The binder covers a largely helical surface of spermidine N(1)-acetyltransferase, where nonpolar side chains lie among polar and charged ones, with parts of strands and loops completing the site. It is a helical minibinder of 77 residues. All structures and outcomes here come from computation, not from experiment.

Target: MKDRLRDMTSDDLDMVLGWRNHPDVRRWMYTQQVIEIEEHKAWFKRAETMPERHLLIYEQDEKPLGFVNLSMVDQRAARAEWGFYLAPEAPRGTGARLGACSLDHAFSTLFIHKLCGEVLANNSRSLLFHERLGFQREATLRHHFYDGHTYHDVIGFGLLIEDWHSMQQGTTL

Starting binder: MSEELKKLLISILEANGFSKKDSEKIAEYVIDRYAEKGISDKKIAAILERIRKNEELAEQAVKIAESKGVVDDVERK

Co-folded model of the target and the binder:
């Protein structure tokens, strides 16, 4: 019964690529074509040198079940963006635990002030997921994404550290 | 290296008006958590630089430590 986030290493490359290229994951990403291993390796090599980019593996009892990206976009404001995806074989309910673990990491470890996410407007599961985690809808970005055939709206979400503290209340001081 | 990072965080917290005693307890908690989580020294240094440049984040570090029972009723001088 141990949830954790750890740094992604080069040993995770094949596993993470397999998750990312799975049709059920890929269809919701801005880049929907299959990613080749050399492109994936180049991406990781670049990200590894950037201390503002946190590439993380979510684990339950040391079993890898998801990928999380937390990236600072404004250091002074301590504003970051996040994205994630689950291992296709992840048990039901894994997403909620990954979400909670990711918020704890963002706010209590990385000291992020505002965490932002973008979700395709037709991704009903992810929209509900963000709302249940306490994110607020802050924007509708009209026709923000073109999939090669159709334009899609994107919903912008935000969550403040103060909002997260309120949900931890439990307010045992 | 982590001793150097701990000293850096202590100095950041003291510069923000927190007592030496509280700053030491908070820095120990925070740096020990980084070690437990396997966060690289390079990433830790970047996080601490962000805290150094933004006093609101120093306040949040204290609030987090208070919520974990590491320190109690911390006051800024």
């Amino acid at each position: 019964m141990k949830d954790r986030l750890r740094d992604m290493t080069s040993d995770d490359l094949d596993m993470v690529l397999g998750w990312r290229n799975h049709p059920d994951v890929r269809r919701w990403m801005y880049t929907q074509q299959v990613i080749e291993i050399e492109e994936h390796k180049a991406w990781f090599k670049r990200a590894e040198t950037m201390p503002e980019r946190h590439l993380l593996i979510y684990e339950q009892d040391e079993k890898p079940l998801g990928f999380v990206n937390l990236s600072m976009v404004d250091q002074r404001a301590a504003r970051a963006e996040w994205g994630f995806y689950l291992a296709p074989e992840a048990p039901r309910g894994t997403g909620a635990r990954l979400g909670a673990c990711s918020l704890d990491h963002a706010f209590s470890t990385l000291f992020i002030h505002k965490l932002c996410g973008e979700v395709l407007a037709n991704n009903s599961r992810s929209l509900l997921f963000h709302e249940r985690l306490g994110f607020q809808r802050e924007a509708t970005l009209r026709h923000h994404f073109y999939d090669g055939h159709t334009y899609h709206d994107v919903i912008g979400f935000g969550l403040l550290i103060e909002d997260w503290h309120s949900m931890q209340q439990g307010t045992t001081l | 290296m982590s001793e150097e990072l701990k000293k850096l965080l202590i100095s950041i917290l003291e510069a923000n008006g927190f007592s030496k005693k509280d700053s030491e307890k908070i820095a120990e908690y925070v740096i020990d958590r980084y070690a437990e989580k396997g966060i690289s020294d390079k990433k830790i240094a970047a996080i601490l630089e962000r805290i150094r440049k933004n006093e609101e984040l120093a306040e949040q570090a204290v609030k987090i430590a208070e919520s974990k029972g590491v320190v109690d009723d911390v006051e800024r001088k």

Each design edits the parent sequence, meaning the best binder so far, and is compared with it.

The first design makes Q60S and I64T in binder helix 4. Q60 rests against target I161 and hydrogen-bonds to H165, while I64 lies on target S108 and F111. The binder bearing both edits is predicted to underperform the parent sequence. S60 only grazes the target, and T64 keeps target S108 but loses F111. The smaller, polar pair probably covers too little surface, though this design cannot divide the loss between them.

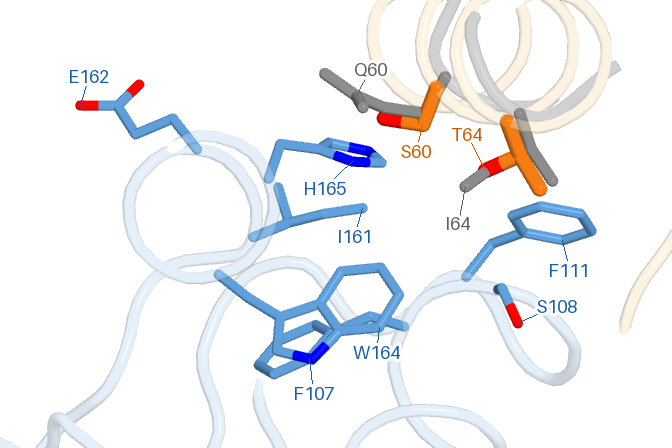
Q60S and I64T near target S108, F111, I161 and H165, with old side chains gray, new ones orange and target residues blue. In every panel, a dashed line is a polar contact in that particular model; the text follows the consensus of the predictions, so the two can differ.

K42Y changes a helix 3 lysine that touches target P51 and hydrogen-bonds to the backbone of T49. With K42Y in place, the modelled binder engages the target about as well as the parent sequence does. Tyrosine still meets target P51 and bonds to the backbone of E48 instead, apparently an even trade. The edit is not kept.

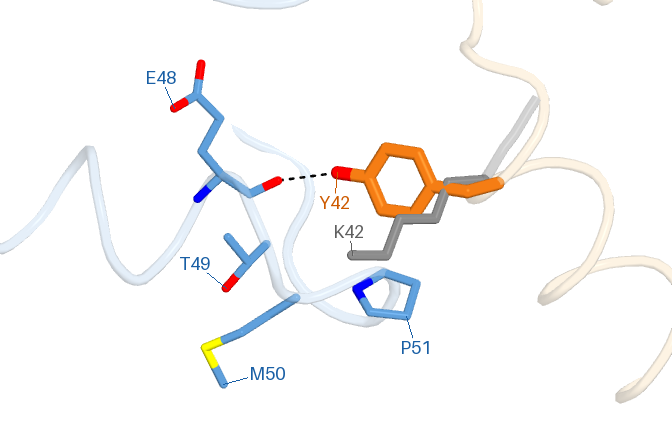
K42Y beside target E48, T49 and P51.

K43R and R50L also fall in helix 3. K43 forms a salt bridge with target D7 and touches P51 and H54. R50 lies against target M72 and A78 and hydrogen-bonds to Q75 and the L110 backbone. Our calculations indicate that the pair strongly disfavors complex formation. The binder cannot be placed reliably, so its new contacts are unknown. Leucine cannot make arginine's side-chain hydrogen bonds, a plausible cost, but K43R may contribute.

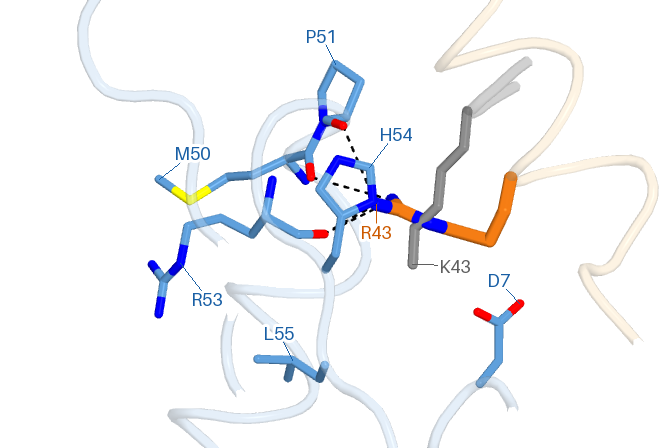
K43R with target D7, P51 and H54.

The next design combines I47Y in helix 3 with K63Y in helix 4. I47 contacts target L110, and K63 contacts target H165. Under these edits, predicted binding is far worse. No dependable bound arrangement emerges. A tyrosine may be too bulky for the space I47 fills, although neither edit is tested alone.

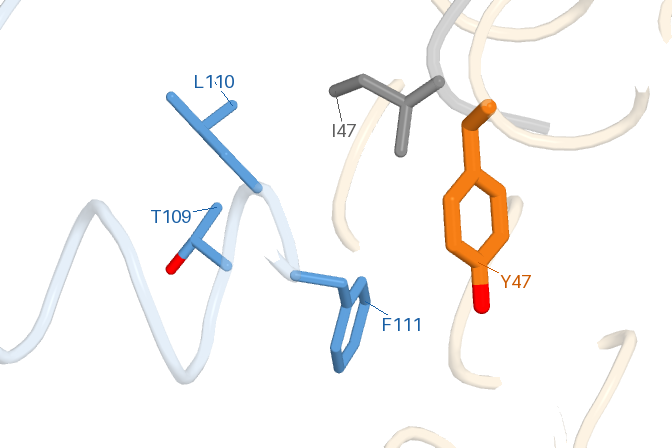
I47Y next to target T109, L110 and F111.

V30M in helix 2 comes with I64N. Both original residues touch target F111, and I64 also meets target S108. The variant is expected to bind the target worse. M30 keeps its contact, but N64 scarcely reaches either partner, and binder K63 leaves target H165. A polar amide is probably a poor substitute for isoleucine beside an aromatic ring, though a cost from V30M remains possible.

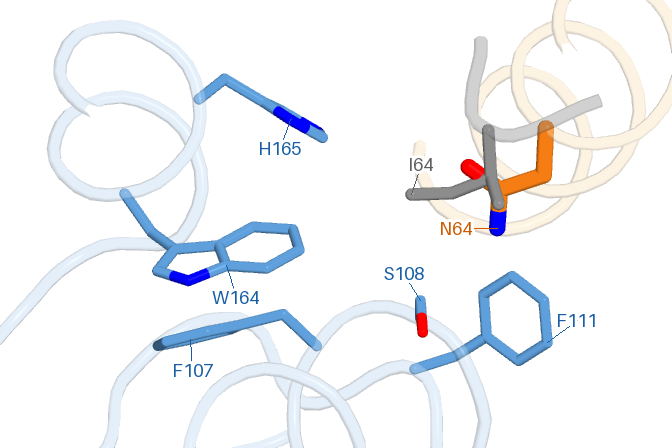
I64N near target S108, F111 and H165.

I47V and R50W alter two helix 3 residues that meet target L110, the first through packing and the second through a hydrogen bond to its backbone. The combination is computed to be highly unfavorable for binding. The model gives no trustworthy complex to inspect. Both designs replacing binder R50 fare badly, which suggests that its long, hydrogen-bonding side chain matters, but each carries a second edit.

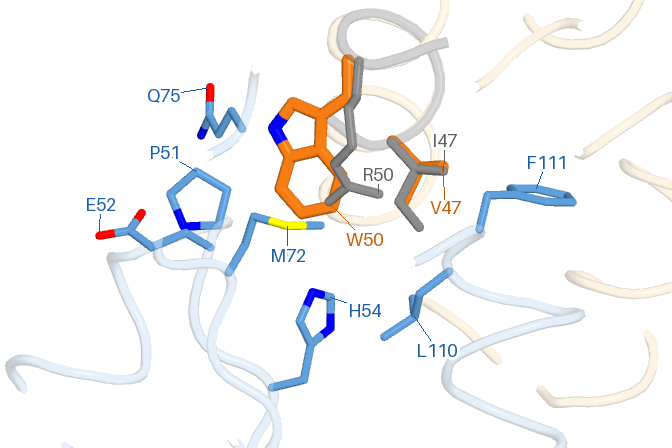
I47V and R50W among target M72, Q75, L110 and F111.

I64T now appears alone, replacing the isoleucine that lies on target S108 and F111. The binder bearing I64T underperforms the parent sequence in the predictions. T64 retains only target S108. Binder K37 gains contact with target H105, and binder K68 forms a salt bridge with target D104, yet these do not compensate. The loss traces to position 64, likely because threonine offers less nonpolar surface.

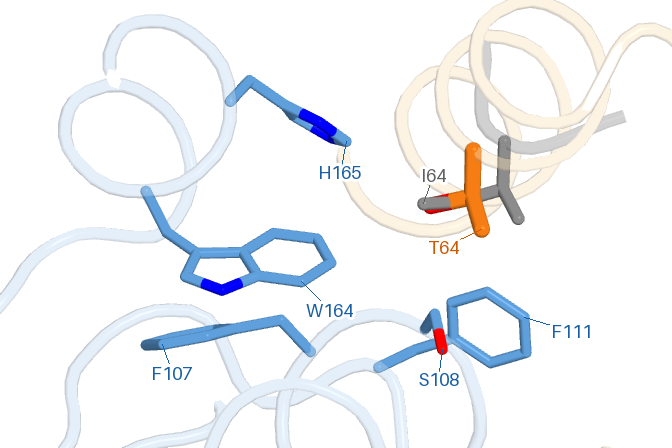
I64T with target S108, F111 and W164.

N54W is paired with Q60S. N54, in the loop between binder helices 3 and 4, hydrogen-bonds to the backbone of target R76, while Q60 meets target I161 and H165. With both edits in place, predicted engagement of the target is much poorer. The binder's position is too uncertain for contacts to explain why. Lost hydrogen bonds or a bulky ring in the loop could be responsible.

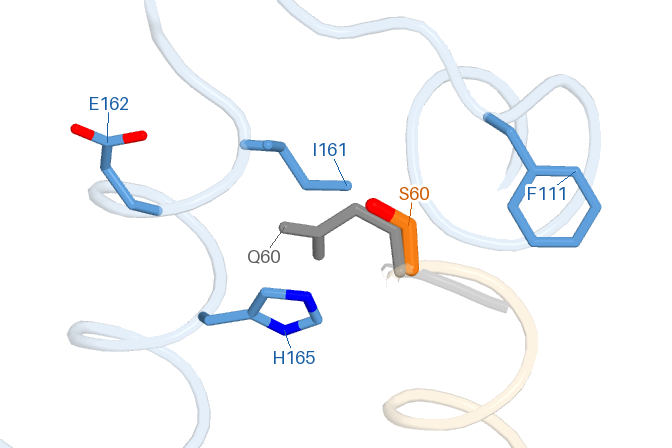
Q60S near target I161, E162 and H165.

Y34L and I64V shorten side chains in helices 2 and 4. Y34 leans on target T109 and hydrogen-bonds to its backbone, and I64 covers target S108 and F111. The calculations indicate that these edits heavily disfavor complex formation. Both new residues keep their packing partners, but the hydrogen bond disappears, as does binder K63's contact with target H165. New contacts from binder R33 and I47 do not offset the damage. The missing tyrosine hydroxyl may matter, as may valine's shorter reach.

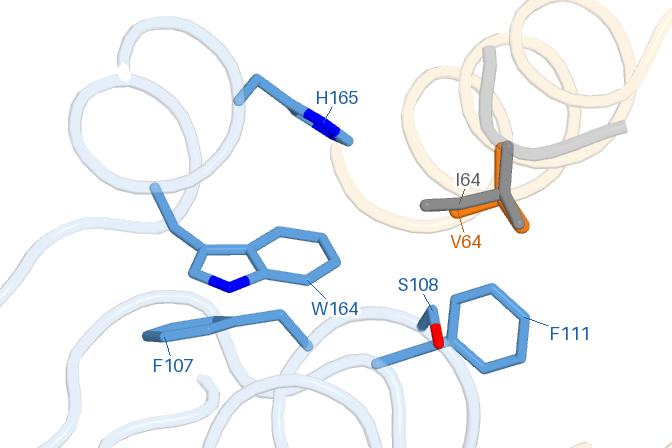
I64V beside target S108 and F111.

S40L changes a binder loop serine that only brushes target D7. Under S40L, modelled binding is worse. Leucine makes the same marginal contact, so the contacts do not explain the result. Serine may simply suit the turn into helix 3 better.

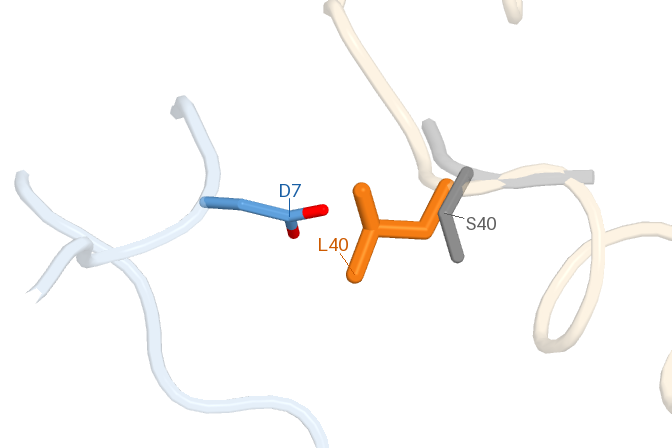
S40L near target D7.

Q60Y replaces the glutamine that touches target I161 and hydrogen-bonds to H165. The Q60Y variant is predicted to bind the target better. Tyrosine spreads across target I161, E162 and H165, while binder L57 gains target H113 and binder I64 gains target W164. A broad ring against this helix seems to outweigh the costs: binder V30, R50 and N54 lose links to target F111, Q75 and R76, respectively, and binder E56 approaches the like-charged target E162. This design becomes the parent sequence.

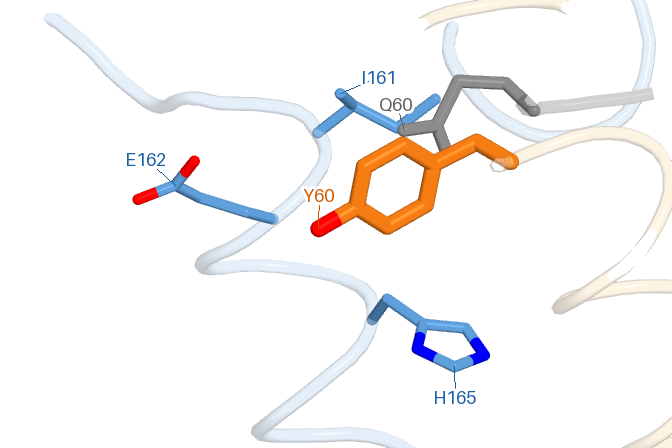
Q60Y with target I161, E162 and H165.

A61Y enlarges the neighboring helix 4 alanine, which sits against target F111. A61Y is predicted to be very unfavorable for binding. The tyrosine still touches target F111, but binder I64 shifts from target W164 toward F111. The ring probably crowds a close fit and displaces the helix.

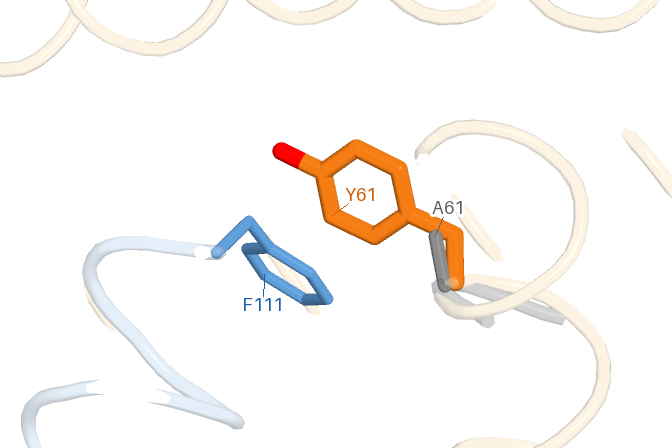
A61Y beside target F111.

R33V in helix 2 and S67M in helix 4 change peripheral residues. R33 hardly reaches target D104, and S67 skims target H165 and Q169. The binder bearing both is computed to outperform the parent sequence. V33 only grazes target T109, whereas M67 settles against target W164 and Q168. Binder K37 trades packing on target T109 for hydrogen bonds to H105 and T109, and binder K68 forms a salt bridge with target D104. Methionine's long, nonpolar side chain plausibly extends the interface, but either edit could supply the gain. Both join Q60Y in the parent sequence.

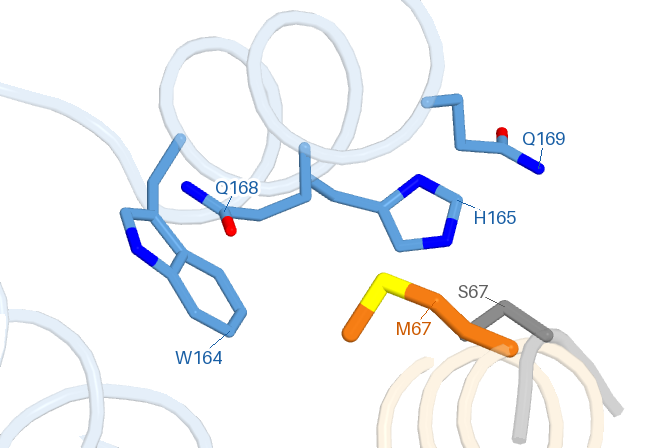
S67M near target W164, H165, Q168 and Q169.

Y34M comes with I64T. Y34 touches target T109 and bonds to its backbone, and I64 now rests on target S108 and W164. With these edits in place, the target is expected to be engaged less well. M34 contacts target T109 and F111 without the hydrogen bond, and T64 loses target W164. Despite some contacts gained elsewhere, the result fits the earlier signs that the hydroxyl at 34 and nonpolar bulk at 64 are useful.

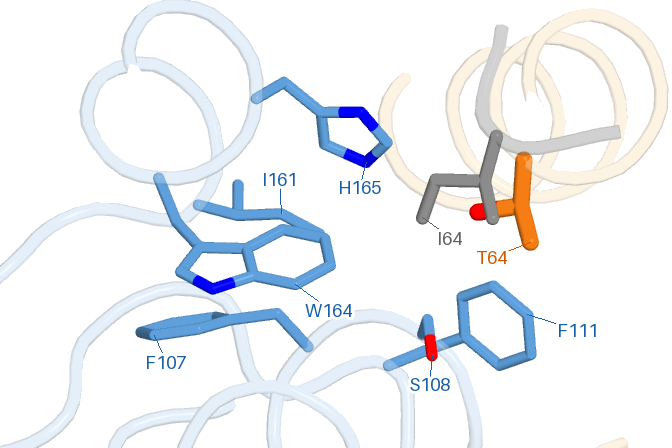
I64T among target S108, F111 and W164.

E14M in helix 1 and D41T in helix 3 replace acidic residues that have no lasting contact with the target. Our calculations indicate that the pair is roughly neutral toward complex formation. Neither new residue engages the target steadily, which probably explains the result, although binder K43 gains a hydrogen bond to the backbone of target R53. The edits are not kept.

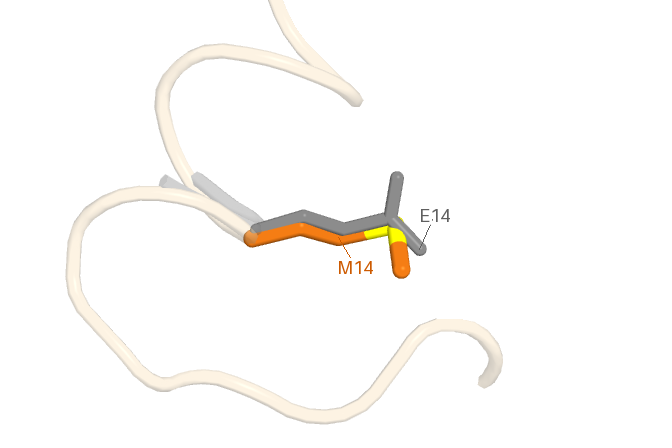
E14M, with no target residue close enough to be drawn.

The best design overall carries R33V, Q60Y and S67M. It is predicted to bind far better than the starting binder, and its interface is modelled with confidence.

Final binder: MSEELKKLLISILEANGFSKKDSEKIAEYVIDVYAEKGISDKKIAAILERIRKNEELAEYAVKIAEMKGVVDDVERK

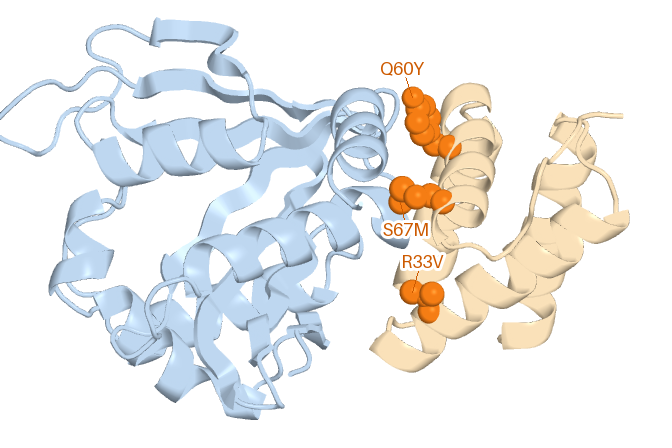
The final complex, with the target pale blue, the binder pale orange and the side chains from R33V, Q60Y and S67M as orange spheres.

Against this target, the predictions favor broad packing from binder helix 4: an aromatic ring at 60 across target I161, E162 and H165, and isoleucine at 64 against target S108 and W164. They also favor methionine at 67, reaching target W164 and Q168, as tested together with valine at 33. Around target L110 and F111, they favor keeping the binder's aliphatic I47 and I51 and its small A61.

The preferred designs also retain polar anchors, though the evidence for these comes from paired edits: binder Y34 and R50 bond to the target backbone, and binder K43 pairs with target D7. The predictions argue against a large ring at binder position 61, a smaller polar residue at 64 and leucine at 40, and more tentatively against serine at 60 or bulky aromatics at 47, 50, 54 and 63.